Mutations in a minibinder designed against an integrase

The target was an integrase from Pseudomonadota.

Target sequence: MGTITERKRRGGSIGYTAQIRLKERGVVVYTEAKTFDRAQAASAWLKKREKELAQPGARETAKEEDPLLSR

Starting binder: SSYRDEIKEILKRSGGPKNLNFIATVLDFPIDPIALSMLRDFVEIAKKRGASPEAISEVLSAIDNYKGPEDEEKLLKAILAILKEILQ

Structure prediction before any mutation:
């Protein structure tokens, strides 16, 4: 459920944004993103987060800790 | 000194959960297609959190009509309005 996108900052430097989206019945119910200076760092973070979110109960825990979902 | 600063402040006050790093990532870059895509995802989440139809409509209009930097202030204002509704 994750992607990495190369993006150009206003000052011209390159950042790599890793994004995770969790969907339920086609609707996004959780999203998380983080930007890194190097593509390998973005990949490592993404792989780690994907493993964490694949564990039983992890998706429910992540949604409960998100203030956008607590209301 | 703008809506960008206000958005950063409200995110900081809310405790900075991982989901909110997503908005900071949008703010650190020019508004590009990936930023707009990320904001559409945020809108879906905000709907589930009970954001008003008016606030949702304003953000979606700003996203759909975004052409360039001159449209950024309108978009940021709409994002801030949703955040104020759902993070109070």
């Amino acid at each position: 459920m994750g992607t990495i996108t190369e993006r150009k900052r206003r000052g011209g430097s390159i950042g790599y944004t890793a994004q995770i989206r969790l969907k339920e019945r086609g609707v996004v119910v959780y999203t998380e993103a983080k930007t890194f200076d190097r593509a390998q760092a973005a990949s490592a973070w993404l792989k780690k987060r994907e493993k964490e979110l694949a564990q039983p109960g992890a998706r429910e825990t992540a949604k409960e800790e998100d203030p956008l979902l607590s209301r | 000194s703008s809506y960008r600063d206000e958005i950063k402040e409200i995110l900081k006050r809310s405790g900075g959960p991982k989901n909110l790093n997503f908005i900071a990532t949008v703010l650190d870059f020019p508004i590009d297609p990936i930023a707009l895509s990320m904001l559409r995802d945020f809108v879906e989440i905000a709907k589930k959190r009970g954001a008003s139809p008016e606030a949702i409509s304003e953000v979606l209009s700003a996203i759909d009509n975004y052409k360039g930097p001159e449209d950024e202030e309108k978009l940021l204002k709409a994002i801030l309005a949703i955040l104020k509704e759902i993070l109070q």

All structures here were computed models of target and binder together, and every binding outcome was predicted from them rather than measured.

1. Pro17Met + Asp41Tyr was predicted to impair binding. Binder Pro17 had rested against target Pro67, whereas methionine found no lasting partner. Asp41, in binder helix 3, had formed a salt bridge with target Arg21; tyrosine lay against target Tyr30 and Thr31 instead. Losing the charge pair was a plausible cost, although the two mutations were not separated. The starting design remained the running best.

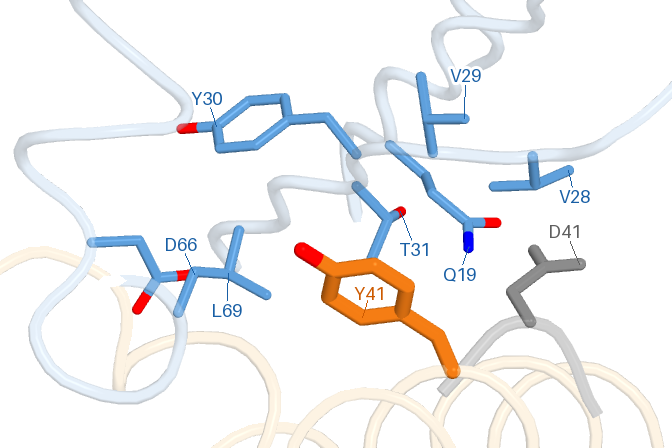
Asp41Tyr near target Gln19, Tyr30 and Thr31, with the old side chain gray, the new one orange and target residues blue. The close-ups each come from a single predicted structure, whose polar contacts are dashed; only those that persist from model to model count as bonds in the text.

2. With Pro30Glu + Leu87Lys, the modelled interaction got weaker. Pro30, in a binder loop, had fitted against target Arg9 and Arg10. Glutamate only grazed this basic stretch and formed no salt bridge. In binder helix 5, lysine gave up the nonpolar contact between Leu87 and target Leu68. Either loss could have mattered, and the pair was discarded.

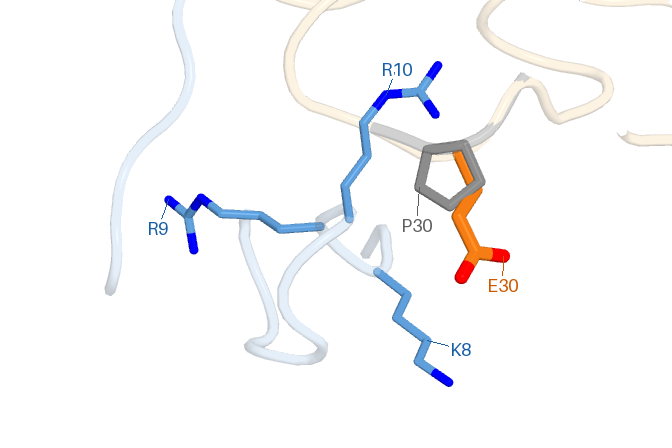
Pro30Glu beside target Lys8, Arg9 and Arg10.

3. Arg49Ile was predicted to be neutral. The arginine, in binder helix 3, had hydrogen-bonded to the backbone of target Pro67 and Leu68. Isoleucine could not, but it still leaned on Leu68, which suggested that those bonds were dispensable. Arg49 was retained.

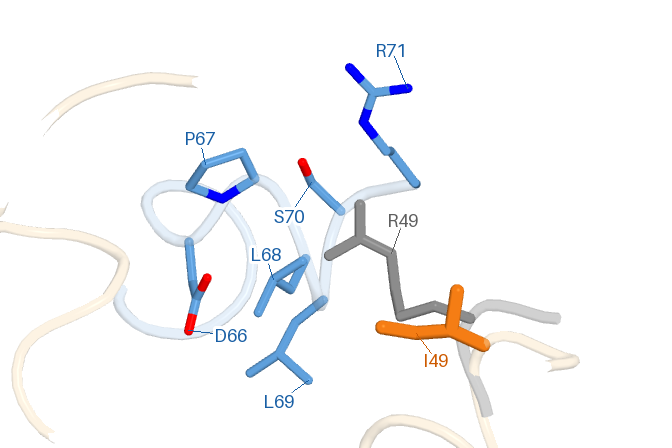
Arg49Ile beside the target segment from Asp66 to Arg71.

4. Asp41Tyr + Glu72Asp was computed to be strongly unfavorable and was rejected. The binder could no longer be placed reliably, so the new contacts were unknown. Both original residues had formed salt bridges, Asp41 with target Arg21 and Glu72, in helix 5, with target Arg10. Removing one charge and shortening the reach of the other may have disturbed both at once.

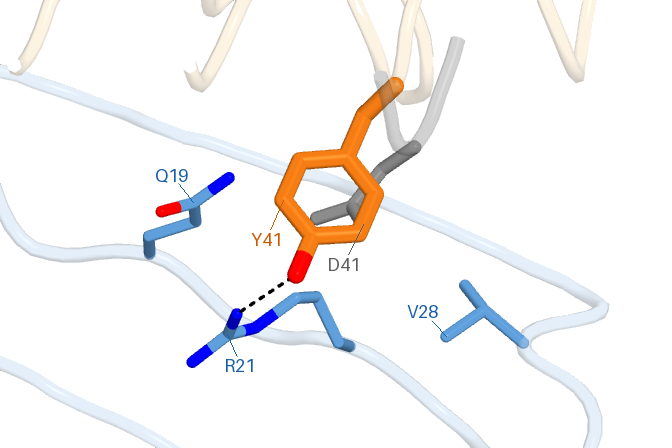
Asp41Tyr with target Gln19, Arg21 and Val28.

5. Predicted binding was greatly reduced by Thr25Trp + Met38Leu, and the running best stood. Thr25, in binder helix 2, had lightly touched the target strands around Thr17 and Ala33, while Met38, in helix 3, had brushed target Gln19 and Ala33. The variant had no dependable modelled arrangement. Tryptophan may have been too bulky, but a contribution from the branched leucine could not be excluded.

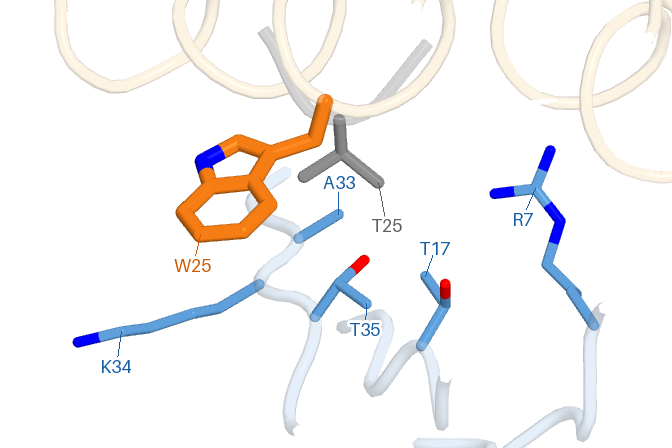
Thr25Trp with target Arg7, Thr17, Ala33 and Thr35.

6. Phe29His left predicted binding essentially unchanged. In the binder loop, phenylalanine had nestled among target Arg7, Lys8, Arg9, Gly15 and Thr35. Histidine kept much of this contact and added hydrogen bonds, including to target Arg7, Thr17 and Thr35. The site apparently accepted either ring, perhaps because the new bonds only repaid the cost of taking polar groups out of water. Phe29 stayed.

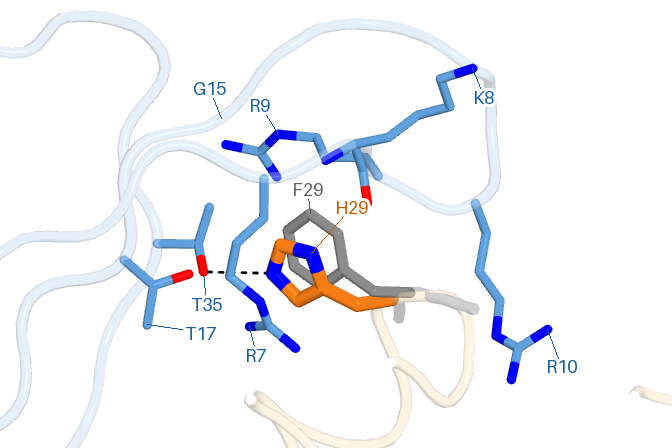
Phe29His among target Arg7, Lys8, Arg9, Thr17 and Thr35.

7. Ile34Glu + Ile45Leu, both in binder helix 3, was predicted to improve binding and became the running best. Glutamate lay against target Thr5 and Arg7, as isoleucine had; its charge probably suited the basic surroundings, although it formed no salt bridge. Leucine shifted the contact at position 45 from target Thr31 to the more hydrophobic Val28 and Val29. Binder Met38 also reached target Thr17, and binder Asp41 gained a hydrogen bond to target Gln19. Neither mutation could be credited alone.

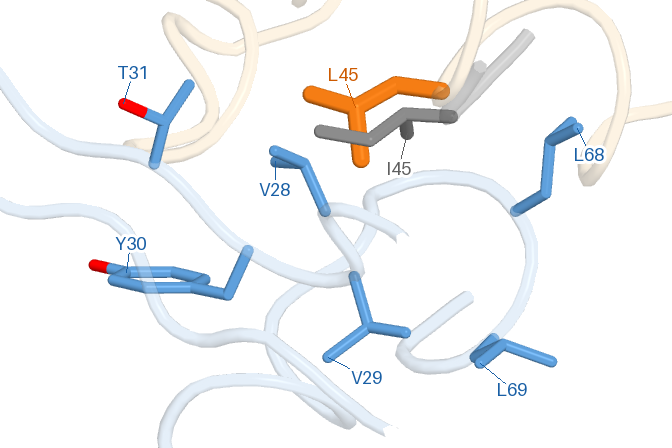
Ile45Leu with target Val28, Val29 and Thr31.

8. The modelled interaction got much weaker with Glu44Ala + Leu45Trp, which was dropped. Alanine lost the marginal contact of binder Glu44 with target Val27 and Val28. Tryptophan left target Val28 and Val29 for Leu68 and Leu69, and the recently gained contacts of binder Met38 and Asp41 disappeared. The large ring may have displaced helix 3, though the alanine's share was unknown.

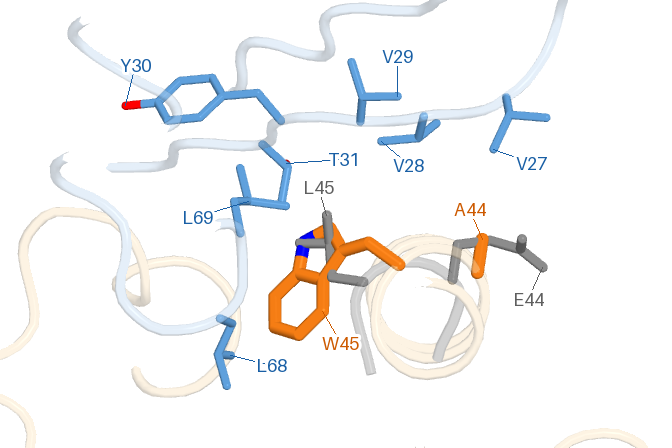
Leu45Trp and Glu44Ala with target Val27, Val28, Val29, Leu68 and Leu69.

9. Leu45Phe alone was predicted to be deleterious. Phenylalanine kept target Val28 and Val29 and also reached Thr31, Leu68 and Leu69. Further along the helix, however, binder Glu34 lost target Thr5, Met38 lost target Thr17, and Asp41 lost its bond to target Gln19. As with tryptophan, an aromatic ring seemed to be accommodated at the expense of the rest of helix 3. Leu45 was kept.

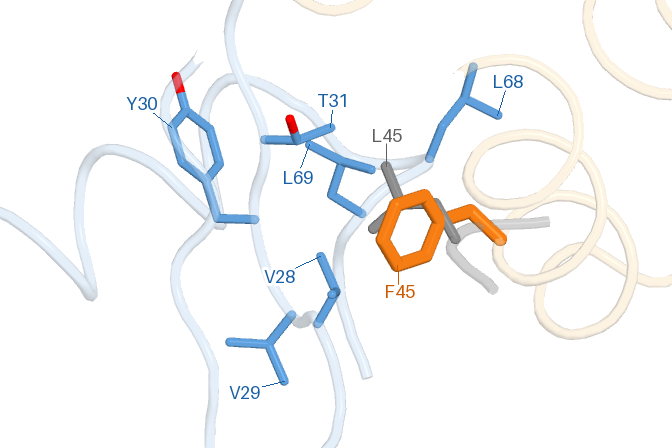
Leu45Phe with target Val28, Val29, Thr31, Leu68 and Leu69.

10. Arg4Tyr + Glu34Gln made no appreciable difference to predicted binding and was not adopted. Tyrosine, in binder helix 1, removed a positive charge near target Arg10 but also lost contact with it. Glutamine stayed against target Thr5 and Arg7 and added hydrogen bonds to Thr5 and Gln19. Unless opposing effects cancelled, position 34 did not require a negative charge.

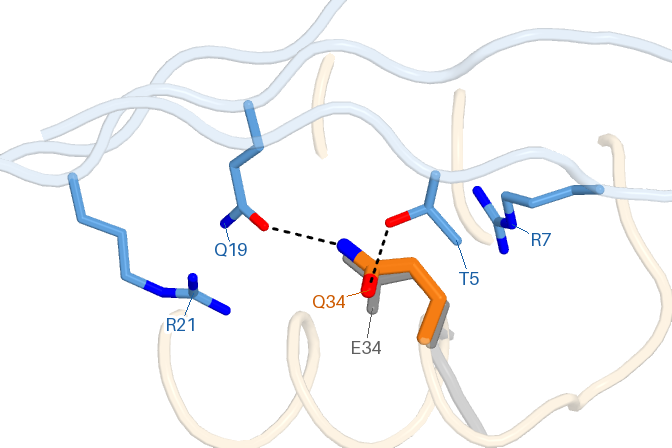
Glu34Gln with target Thr5, Arg7, Gln19 and Arg21.

11. Val26Tyr, in binder helix 2, was predicted to impair binding severely. Valine had only skimmed target Arg7, whereas tyrosine pressed against Arg7, Thr17, Gln19 and Ala33 and hydrogen-bonded to Gln19. Meanwhile binder Leu27 lost its backbone bond to target Arg10, and binder Met38 lost target Thr17. The ring probably intruded on space needed for a close fit, and valine was retained.

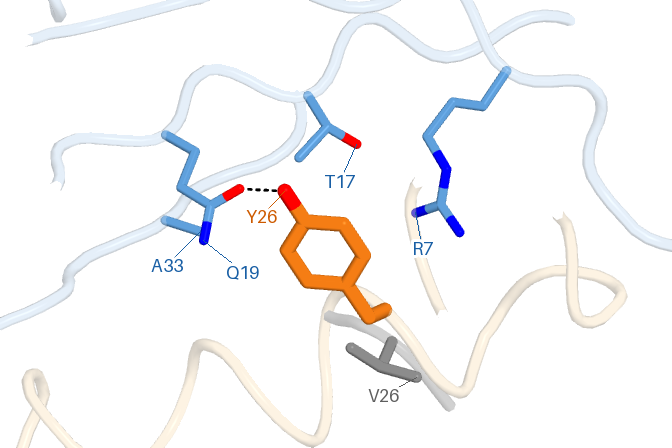
Val26Tyr with target Arg7, Thr17, Gln19 and Ala33.

12. Asp28Val + Glu44Gln was computed to be highly unfavorable and was set aside. Binder Asp28, at the end of helix 2, had made only glancing contact with target Arg10, as had Glu44 with target Val27 and Val28. The variant's placement was too uncertain to interpret. These faint contacts did not explain the result, although removing two negative charges might have reduced attraction to a basic target surface.

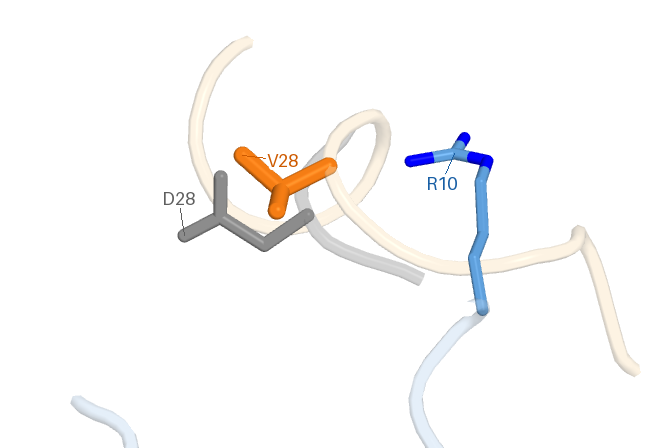
Asp28Val near target Arg10, with the variant superimposed on the earlier design's pose.

13. Predicted binding was about the same with Lys18Leu + Leu27Thr, both in binder helix 2. Lys18 had formed a salt bridge with target Glu65 but also lay near the like charge of target Arg49. Leucine exchanged both for contacts with target Thr31, Asp66 and Leu68. The backbone bond from binder position 27 to target Arg10 was lost, while binder Asp28 gained one. Gains and losses seemed to balance, and the running best was unchanged.

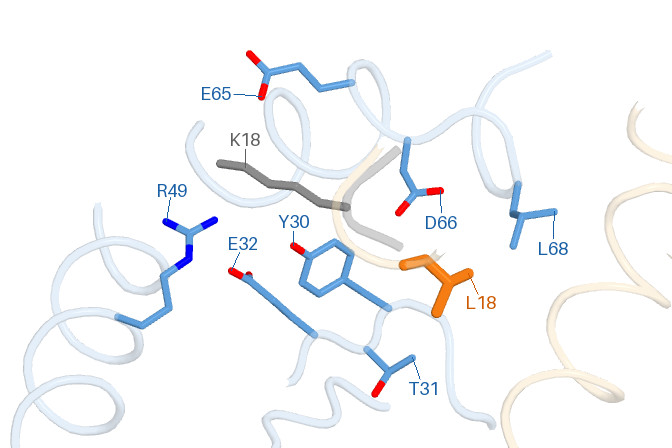
Lys18Leu with target Thr31, Arg49, Glu65, Asp66 and Leu68.

14. Ala35Gly was predicted to be beneficial and was carried forward. Both residues, in binder helix 3, made only slight contact with target Arg7, so the contacts offered no explanation. Glycine usually destabilizes a helix, but removing the methyl group may have allowed a small adjustment in fit.

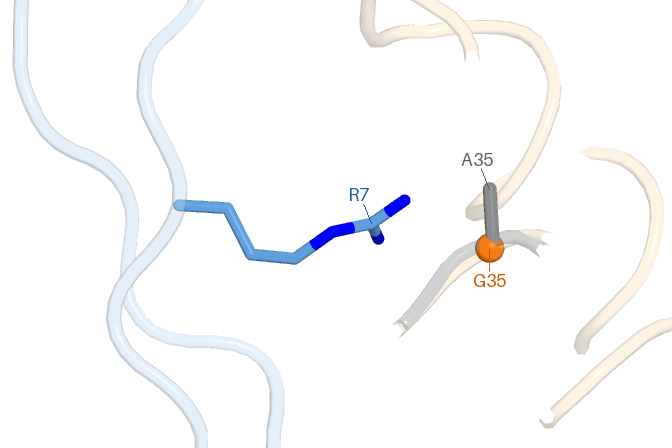
Ala35Gly beside target Arg7.

15. Arg4Gln + Thr25Asp was computed to be unfavorable. Glutamine removed the like charge near target Arg10 and scarcely met that residue. Binder Thr25 now lay against target Thr17 and Ala33, with a backbone hydrogen bond to Arg7. Aspartate traded these for bonds to target Thr35, and binder Phe29 lost target Gly15. A carboxylate may have fitted this site poorly, though its effect was not isolated. Neither mutation was kept.

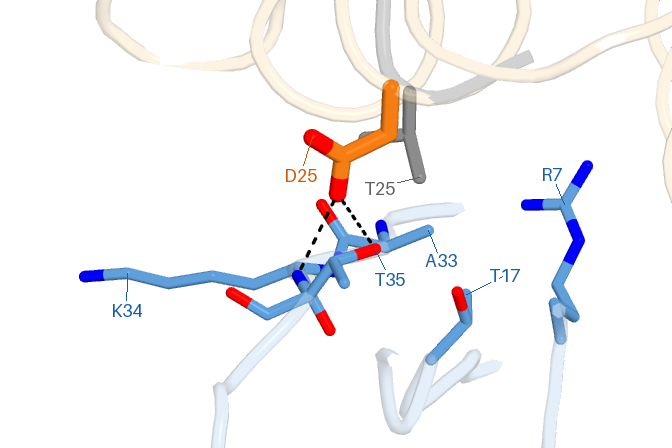
Thr25Asp with target Arg7, Thr17, Ala33 and Thr35.

16. Pro30Thr weakened the modelled interaction and was rejected. Threonine made a backbone-to-backbone hydrogen bond with target Lys8 but gave up proline's contact with target Arg9 and Arg10. Even a new salt bridge from binder Glu34 to target Arg21 did not compensate. Together with step 2, this suggested that proline's ring, or the shape it imposed on the loop, was valuable.

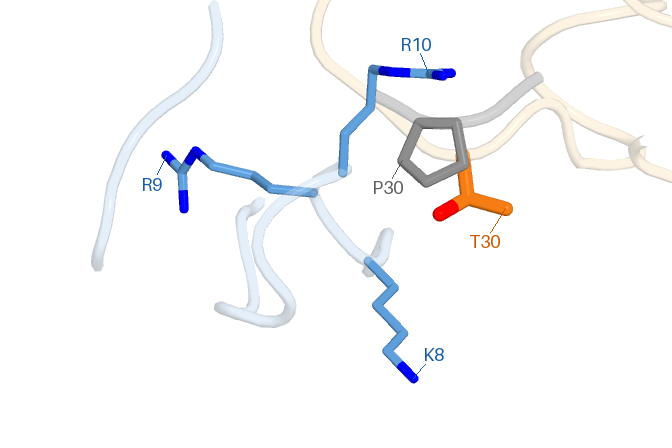
Pro30Thr beside target Lys8, Arg9 and Arg10.

17. With Arg4Lys + Asn19Thr, predicted binding was improved, and the variant became the running best. Lysine kept a positive charge near target Arg10, so the gain did not come from removing that like charge. In binder helix 2, Asn19 had touched target Pro67, whereas threonine met Leu68. Its methyl group may have suited that hydrophobic side chain, but neither mutation was tested alone.

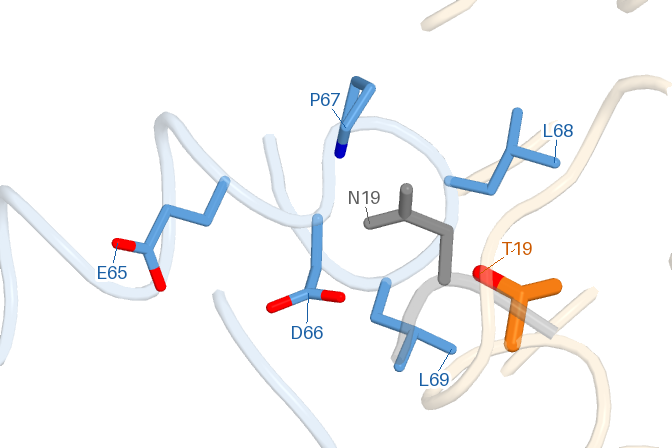
Asn19Thr with target Asp66, Pro67, Leu68 and Leu69.

18. Gly16Asn + Thr25Val was predicted to be deleterious and was not retained. Binder loop position 16 had no persistent target contact in either form. Valine resembled threonine in shape and still met target Thr17, but the hydroxyl's bond to target Thr35 and the backbone bond to target Arg7 were lost. Binder Thr19 and Phe42 also parted from target Leu68. The missing hydroxyl was a plausible cause, as was an altered loop conformation without glycine.

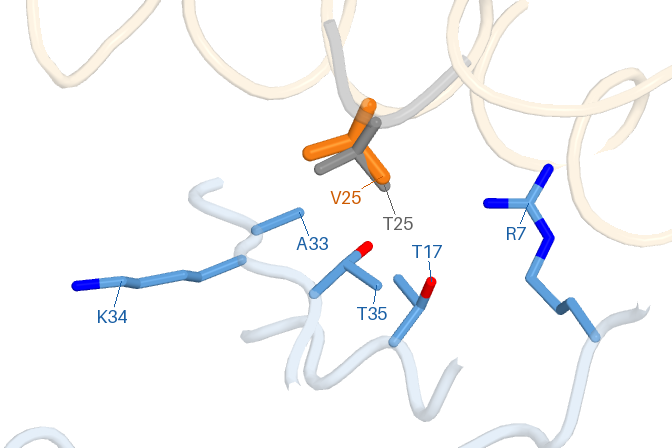
Thr25Val with target Arg7, Thr17, Ala33 and Thr35.

19. Asp41Ser reduced predicted binding and was discarded. Serine hydrogen-bonded to target Arg21 and touched Val28, but lost aspartate's salt bridge to Arg21 and its bond to target Gln19. New hydrogen bonds from binder Glu34 and Glu44 did not make up the difference. This single mutation supported the inference from both tyrosine variants that the carboxylate mattered.

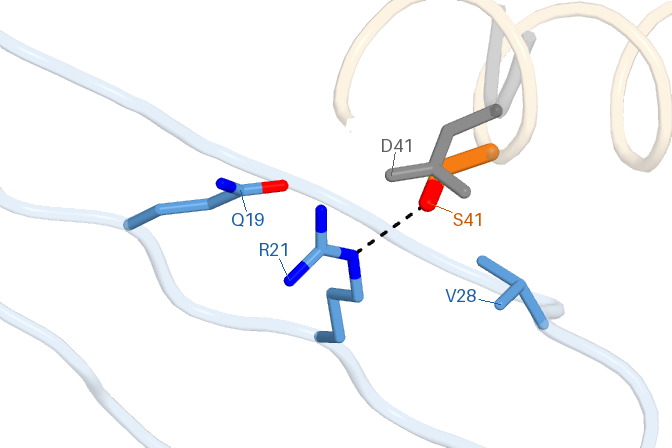
Asp41Ser with target Gln19, Arg21 and Val28.

The best design overall was that of step 17, carrying Arg4Lys + Asn19Thr + Ile34Glu + Ala35Gly + Ile45Leu. Its predicted binding was far better than that of the starting design, and its interface was modelled with confidence.

Final binder: SSYKDEIKEILKRSGGPKTLNFIATVLDFPIDPEGLSMLRDFVELAKKRGASPEAISEVLSAIDNYKGPEDEEKLLKAILAILKEILQ

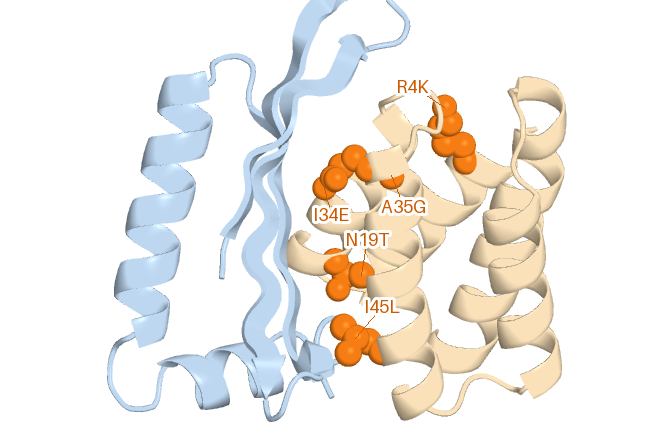
The whole final complex, with the target pale blue, the binder pale orange and side chains that differ from the start as orange spheres.

The predictions favored a binder that met the target's arginines with acidic side chains. The clearest case was Asp41, paired with target Arg21 and Gln19. Binder Asp32 and Glu72 bridged to target Arg7 and Arg10, although neither was tested alone. Along the target's Arg7 to Arg10 stretch, the binder loop did best with proline at position 30 and accepted phenylalanine or histidine at 29. Position 34 appeared to suit glutamate or glutamine, and glycine was preferred to alanine at 35.

The target's hydrophobic patch around Val29, Leu68 and Leu69 was covered by binder Thr19, Phe22, Phe42, Leu45 and Leu87, with leucine favored over aromatic rings at 45. Small residues appeared to suit the face of helix 2 that met the target strands: valine at 26 and threonine at 25, though every replacement of the latter came with a second mutation.

The changes to avoid, by these predictions, were large rings at binder positions 26 and 45 and probably 25, loss of the charge at 41, replacement of Pro30, and joint removal of the acids at 28 and 44. Extra contacts at one residue were a poor guide when they cost the fit of its neighbors.